Researcher: The target is thioredoxin from Enterobacterales, with this sequence: MSELKKYDENNFCEIERYSGVSVVRLYADWCAPCRQSDVFFREFARQLPEDIRTGVVNVILAPTLTWKYDIASIPVTLFFRQGQLVKRAYGPKSISELSRDLMGAKDQQAYH

The starting nanobody, numbered sequentially rather than by an antibody scheme, is: QVQLVESGGGLVQAGDSLRLSCAASGLTVPPTSMGWFRQAPGREREFVASISVLTGTTYGTDSVKGRFAISRDNAKNTMYLQMNSLKPEDTAVYYCAARALGRTGSFTNYWGQGTQVTVSS

The two are predicted to dock like this:
Amino acid sequence: MSELKKYDENNFCEIERYSGVSVVRLYADWCAPCRQSDVFFREFARQLPEDIRTGVVNVILAPTLTWKYDIASIPVTLFFRQGQLVKRAYGPKSISELSRDLMGAKDQQAYH
Amino acid sequence: QVQLVESGGGLVQAGDSLRLSCAASGLTVPPTSMGWFRQAPGREREFVASISVLTGTTYGTDSVKGRFAISRDNAKNTMYLQMNSLKPEDTAVYYCAARALGRTGSFTNYWGQGTQVTVSS
């Protein structure tokens, strides 16, 4: 099993500089909805092509990112395209919900 | 009741230094982070710097990097902003802020009333 990369204030620039698509989940260890949805995010990420970056942020260890991206609650899945945040998907999510959110994030330019 | 009280603002000349303080009280849940924002006349409030309460990791906006340093004294529950090499464009009301994560996973922001910093040329 590949481990999900852990991002924090020191390395989040890797997401912000990436020209492709990134999907990042924000969580805390004691958060029950986060724990309940962890397996779905891990399986979702495992299925993705290697050119889509995936990772996680523990908001207790890296809380300044929650200021930067105006995060209202956890769990949340953040979708980036070309280093820019395009979607915040709040709440525990199934694999099918995450897949729909990803498709929307990749296709935003097609609607404008 | 949560209170954030700023102090240390004032009128200074370009090139001077100031140290802002923020004393926090009444927090029933420790904040995850604290920070400073500022608002100049006619402009929107902008982020200046923040610090992680647990780790002490800091982050500052590009316009103040190298000149401003945020720090926190855990024992006194007080946050500081050391402002060096002040410029007239740093003139603003500076707000202390704290961000707490509730048991339901929701963030709550707390704001101070602000302290005026005026930098004359």

Modeller: All structures and binding effects here are model predictions, so experiments might show something different.

Researcher: The first round makes Leu101Trp/Ser106Pro in the binder's CDR3. What happens?

Modeller: Predicted affinity decreases sharply. Leu101 originally rests against the target's Trp30 and Ile74, while Ser106 only grazes its Ala72 and Ser73. The mutant has no reliable modelled placement. Tryptophan may be too bulky, or proline may distort the loop, but this round cannot separate the two. Both are dropped.

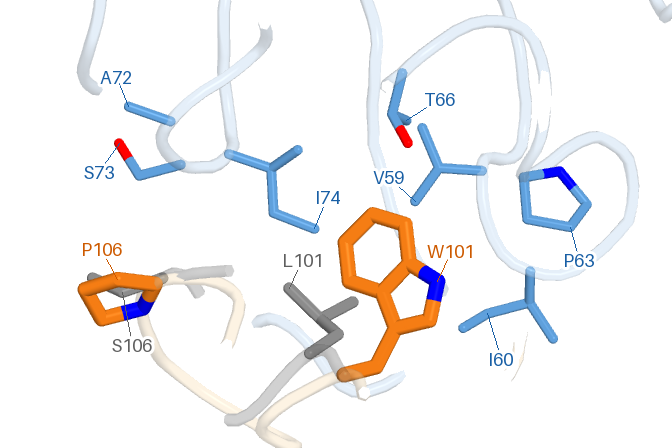
Leu101Trp/Ser106Pro near the target's Ala72, Ser73 and Ile74, with old side chains gray, new ones orange and target residues blue. The close-ups each come from a single predicted structure, whose polar contacts are dashed; the text counts only contacts that most of the models share.

Researcher: What about Met34Val, in CDR1?

Modeller: Predicted affinity is essentially unchanged. Neither side chain makes lasting contact with the target. Elsewhere, the binder's Ser50, Phe107 and Trp111 gain contacts with no evident benefit, and Met34 stays.

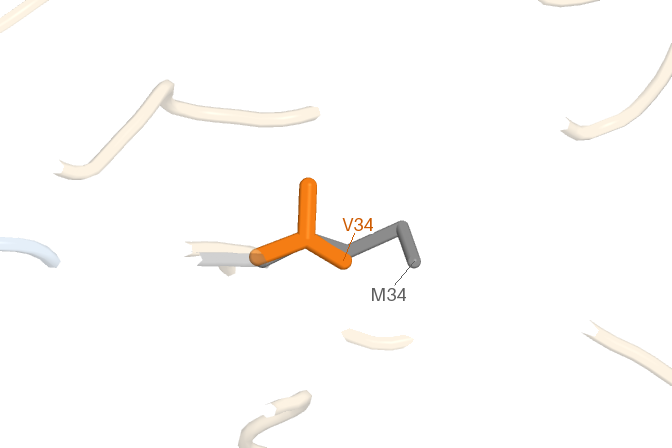
Met34Val, with no target residue near enough to draw.

Researcher: And Gly105His, in CDR3?

Modeller: It leaves predicted affinity about level. Gly105 forms a backbone-to-backbone hydrogen bond with the target's Ile74. Histidine preserves that and adds packing against Trp30, Cys31, Pro33 and Ile74. There is apparently room for a side chain but little reward, so glycine remains.

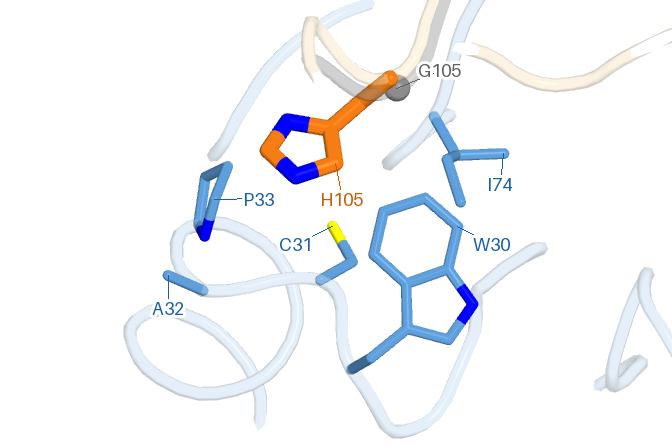
Gly105His beside the target's Trp30, Cys31, Pro33 and Ile74.

Researcher: How does Gly102Glu fare in the same loop?

Modeller: There is no real change in predicted affinity. Both residues only brush the target's Trp30, so the new charge probably faces solvent. It is not kept.

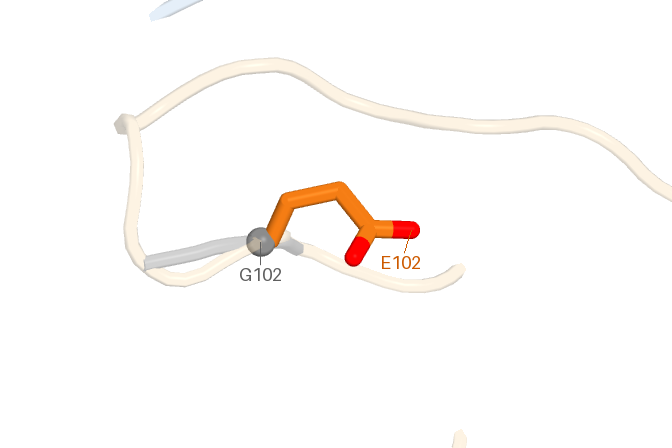
Gly102Glu, with no target residue within drawing range.

Researcher: What does Phe107Asp do, also in CDR3?

Modeller: It causes a large decrease in predicted affinity. Phe107 packs against the target's Val59, Thr66, Ile71 and Ala72, and its backbone hydrogen-bonds to that of Ala72. With aspartate, no dependable binding arrangement emerges. A small, charged group is likely a poor substitute for an aromatic ring on this mostly nonpolar patch. Phenylalanine stays.

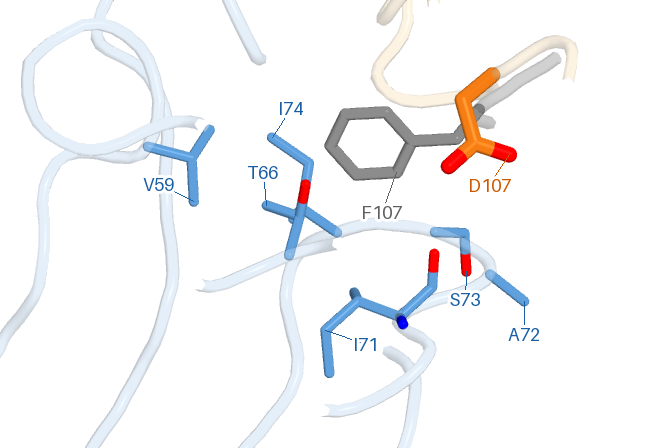
Phe107Asp among the target's Val59, Thr66, Ile71 and Ala72.

Researcher: And Ser106Gly, next door?

Modeller: Predicted affinity holds steady. Glycine skims the target's Ala72 and Ser73 as serine does, suggesting that the hydroxyl contributes little. The mutation is left out.

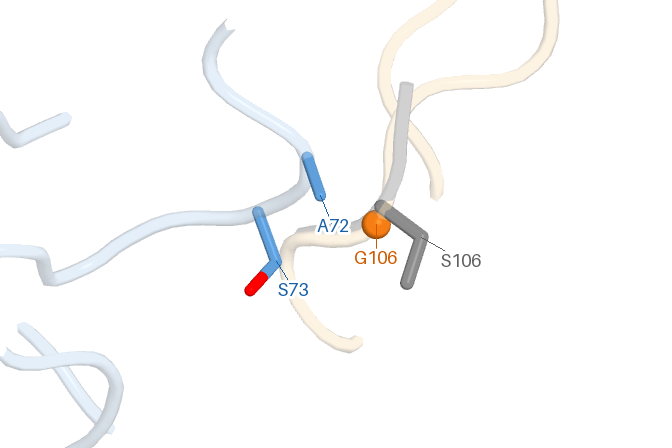
Ser106Gly next to the target's Ala72 and Ser73.

Researcher: Back in CDR1, what comes of Ser33Thr?

Modeller: Predicted affinity hardly moves. Ser33 packs on the target's Pro63 and hydrogen-bonds to its Trp67. Threonine gives up both and packs against Trp67 instead, perhaps an even trade. Serine is retained.

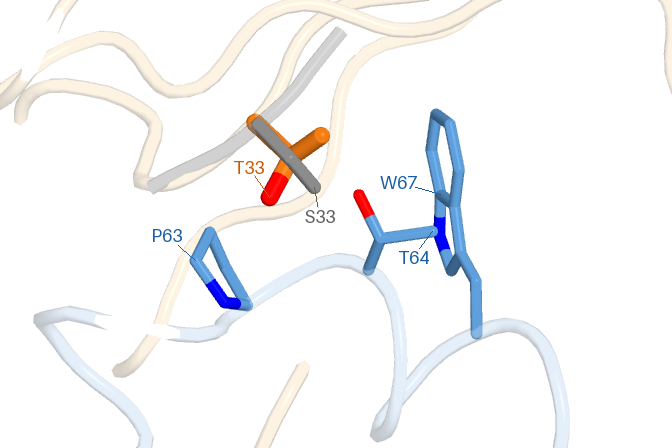
Ser33Thr facing the target's Pro63, Thr64 and Trp67.

Researcher: What about Ser106Gln, in CDR3?

Modeller: The predicted affinity is much the same. The longer polar side chain still only grazes the target's Ala72 and Ser73. The starting sequence remains the best design so far.

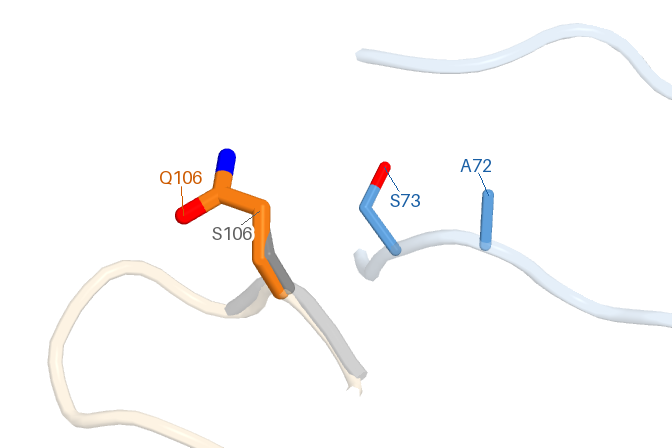
Ser106Gln alongside the target's Ala72 and Ser73.

Researcher: How does Thr32Trp turn out, in CDR1?

Modeller: Predicted affinity decreases. Thr32 sits against the target's Pro63, and tryptophan extends to Val59, Ile60 and Thr66 as well. Meanwhile the binder's Phe107 loses Val59, though it and other residues gain contacts elsewhere. The large ring may intrude where Phe107 normally settles, so touching more of the target need not help. It is rejected.

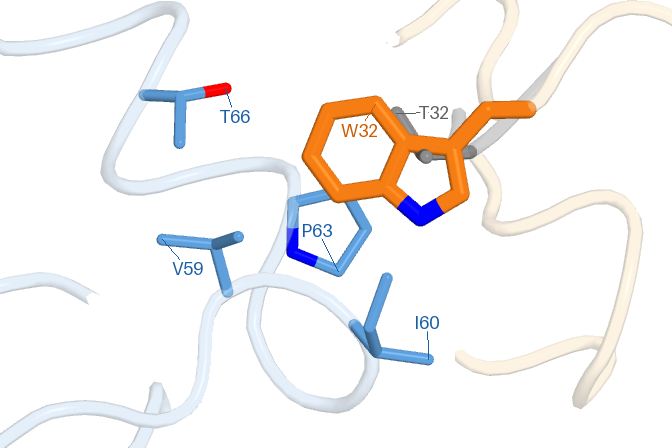
Thr32Trp against the target's Val59, Ile60, Pro63 and Thr66.

Researcher: Next is Ser52Thr/Asn109Asp, in CDR2 and CDR3 respectively. What is the result?

Modeller: Predicted affinity increases, making this the best design so far. Thr52 packs on the target's Pro63 as serine did, with an extra methyl group. Asn109 packed on the target's Trp67, whereas Asp109 hydrogen-bonds to it, plausibly through the indole NH, a good donor for a carboxylate.

The binder's Phe47 and Ser50 also come to rest on Trp67, while Ser33 loses its hydrogen bond there and Arg99 stops packing on the target's Thr66. Either mutation could account for the gain, and both go forward.

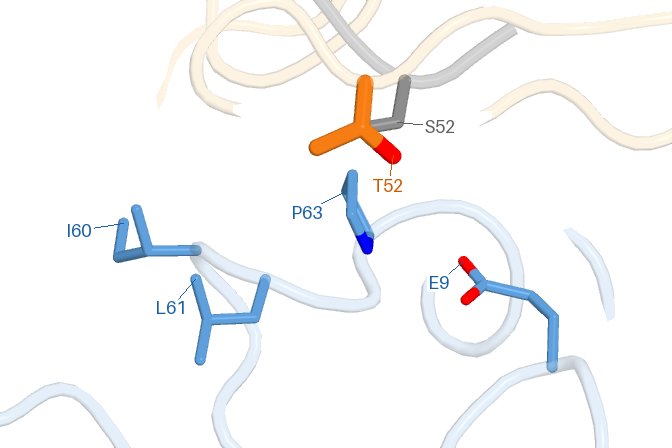
Ser52Thr near the target's Glu9, Ile60, Leu61 and Pro63.

Researcher: What does Ser106Gly do on this background?

Modeller: Once more, predicted affinity is about unchanged. The contact with the target's Ala72 and Ser73 remains marginal, and serine stays.

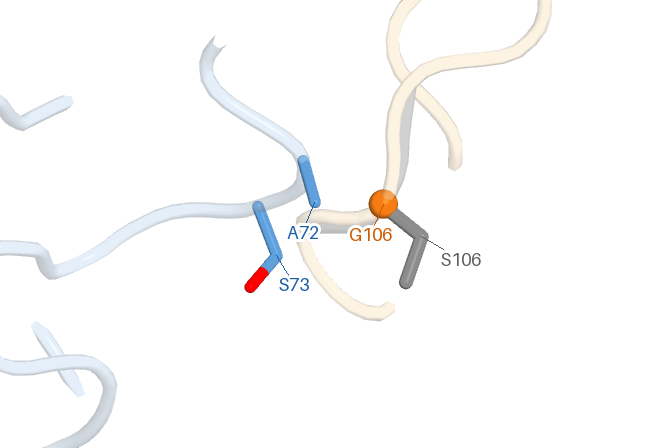
Ser106Gly by the target's Ala72 and Ser73.

Researcher: And Arg103Phe, in CDR3?

Modeller: It makes no appreciable difference to predicted affinity. Charged or aromatic, this residue scarcely reaches the target's Trp30, so its chemistry seems to matter little. Arginine is kept.

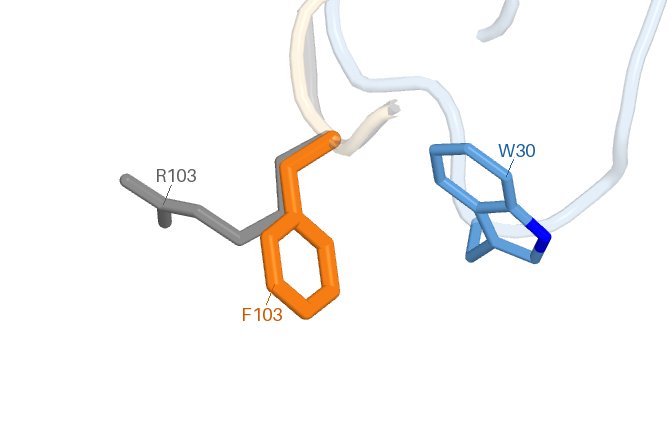
Arg103Phe near the target's Trp30.

Researcher: What follows from Leu54Ala, in CDR2?

Modeller: An increase in predicted affinity. Leu54 just brushes the target's Ile60 and Leu61, and alanine brushes only Ile60. The binder's Arg99 regains its packing on the target's Thr66. Trimming a bulky, little-used side chain may let the binder seat better, although the local contacts do not explain the gain. Ala54 joins the best design so far.

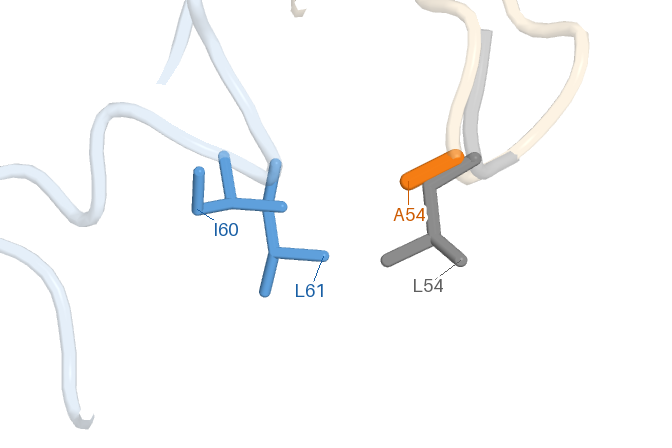
Leu54Ala beside the target's Ile60 and Leu61.

Researcher: How about Ser106Arg, in CDR3?

Modeller: Predicted affinity stays about where it is. Arginine makes the same glancing contact with the target's Ala72 and Ser73, and the binder's Tyr59 comes off the target's Thr64 at no obvious cost. The mutation is not adopted.

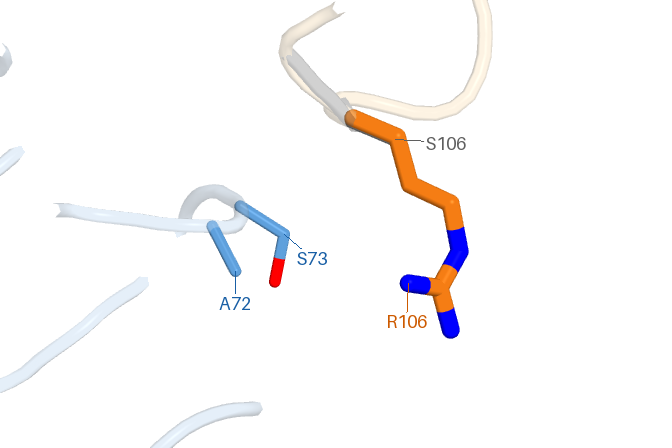
Ser106Arg close to the target's Ala72 and Ser73.

Researcher: And Gly105Leu, just before it?

Modeller: No meaningful shift appears in predicted affinity. Like histidine, leucine adds packing on the target's Trp30, Cys31, Pro33 and Ile74 and preserves the backbone bond to Ile74. That bond, common to all three residues, may be what this position mainly offers. Glycine stays.

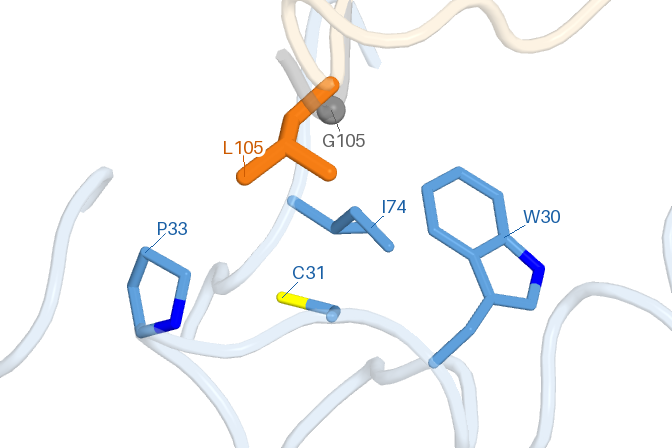
Gly105Leu against the target's Trp30, Cys31, Pro33 and Ile74.

Researcher: What happens with Ser33Val, in CDR1?

Modeller: Predicted affinity increases. By now Ser33 packs only on the target's Pro63, whereas valine packs on both Pro63 and Trp67. The gain comes even though the binder's Phe47 and Ser50 leave Trp67 and its Tyr59 leaves Thr64.

With the serine's hydrogen bond already gone, a small nonpolar side chain probably suits these two rings better. The similarly shaped threonine did not help, but it is more polar and was tried while that bond was still there to lose. Val33 is carried forward.

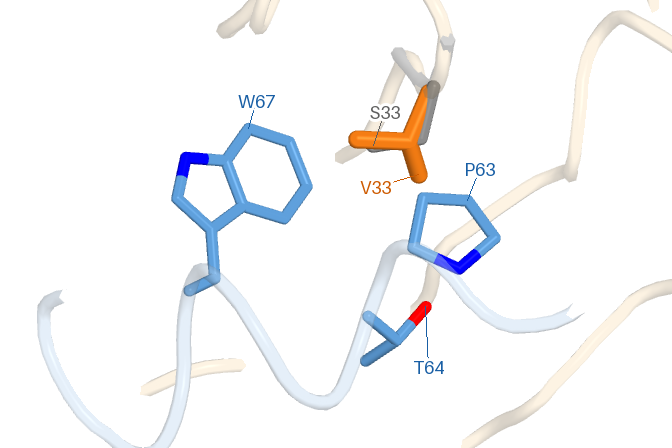
Ser33Val by the target's Pro63, Thr64 and Trp67.

Researcher: And Gly102Phe, in CDR3?

Modeller: Predicted affinity remains about the same. Like glycine and glutamate, phenylalanine only skims the target's Trp30, so it is not kept.

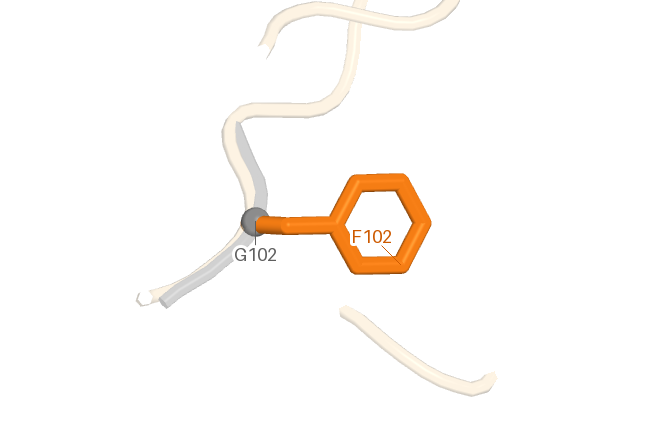
Gly102Phe, with no target residue close enough to show.

Researcher: Which design is best overall?

Modeller: The one carrying Ser33Val/Ser52Thr/Leu54Ala/Asn109Asp. Its interface is confidently modelled, and its predicted affinity is far above the starting design's. Its sequence is: QVQLVESGGGLVQAGDSLRLSCAASGLTVPPTVMGWFRQAPGREREFVASITVATGTTYGTDSVKGRFAISRDNAKNTMYLQMNSLKPEDTAVYYCAARALGRTGSFTDYWGQGTQVTVSS

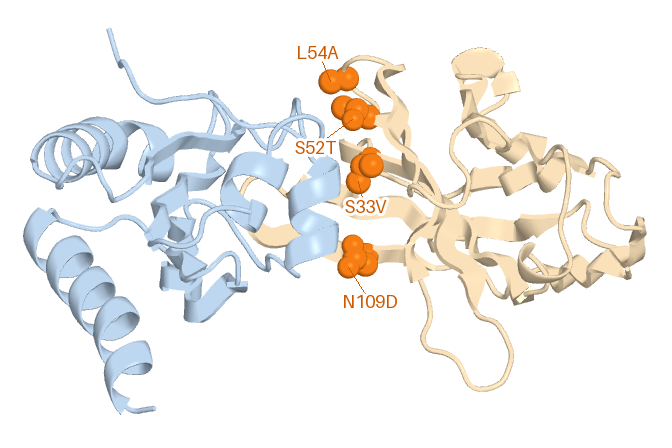
The final complex, with the target pale blue, the binder pale orange and side chains that differ from the start as orange spheres.

Researcher: So what does this target want from a binder?

Modeller: The predictions favor a close fit around the target's helical Pro63, Thr64, Thr66 and Trp67. The binder's compact Thr32, Val33 and Thr52 cover Pro63, while Val33, Phe37, Ala97 and Arg99 pack around Trp67. Hydrogen bonds run from Ser50 to Thr64, from Arg99 to Thr66 and the Ile71 backbone, and from Asp109 to Trp67, though Asp109 was only tried together with Thr52.

They also favor an aromatic ring at binder position 107, covering the target's Val59, Thr66 and Ile71 through Ile74. The binder's backbone at 105 and 107 pairs with that of the target's Ile74 and Ala72, and Leu101 lies against the target's Trp30 and Ile74. At binder position 54, small alanine is preferred to leucine.

The changes to avoid in the binder are aspartate at 107, a bulky ring at 32, and tryptophan at 101 combined with proline at 106. The other substitutions tried at 102, 103, 105 and 106 are tolerated but bring no predicted gain, even when they add contacts.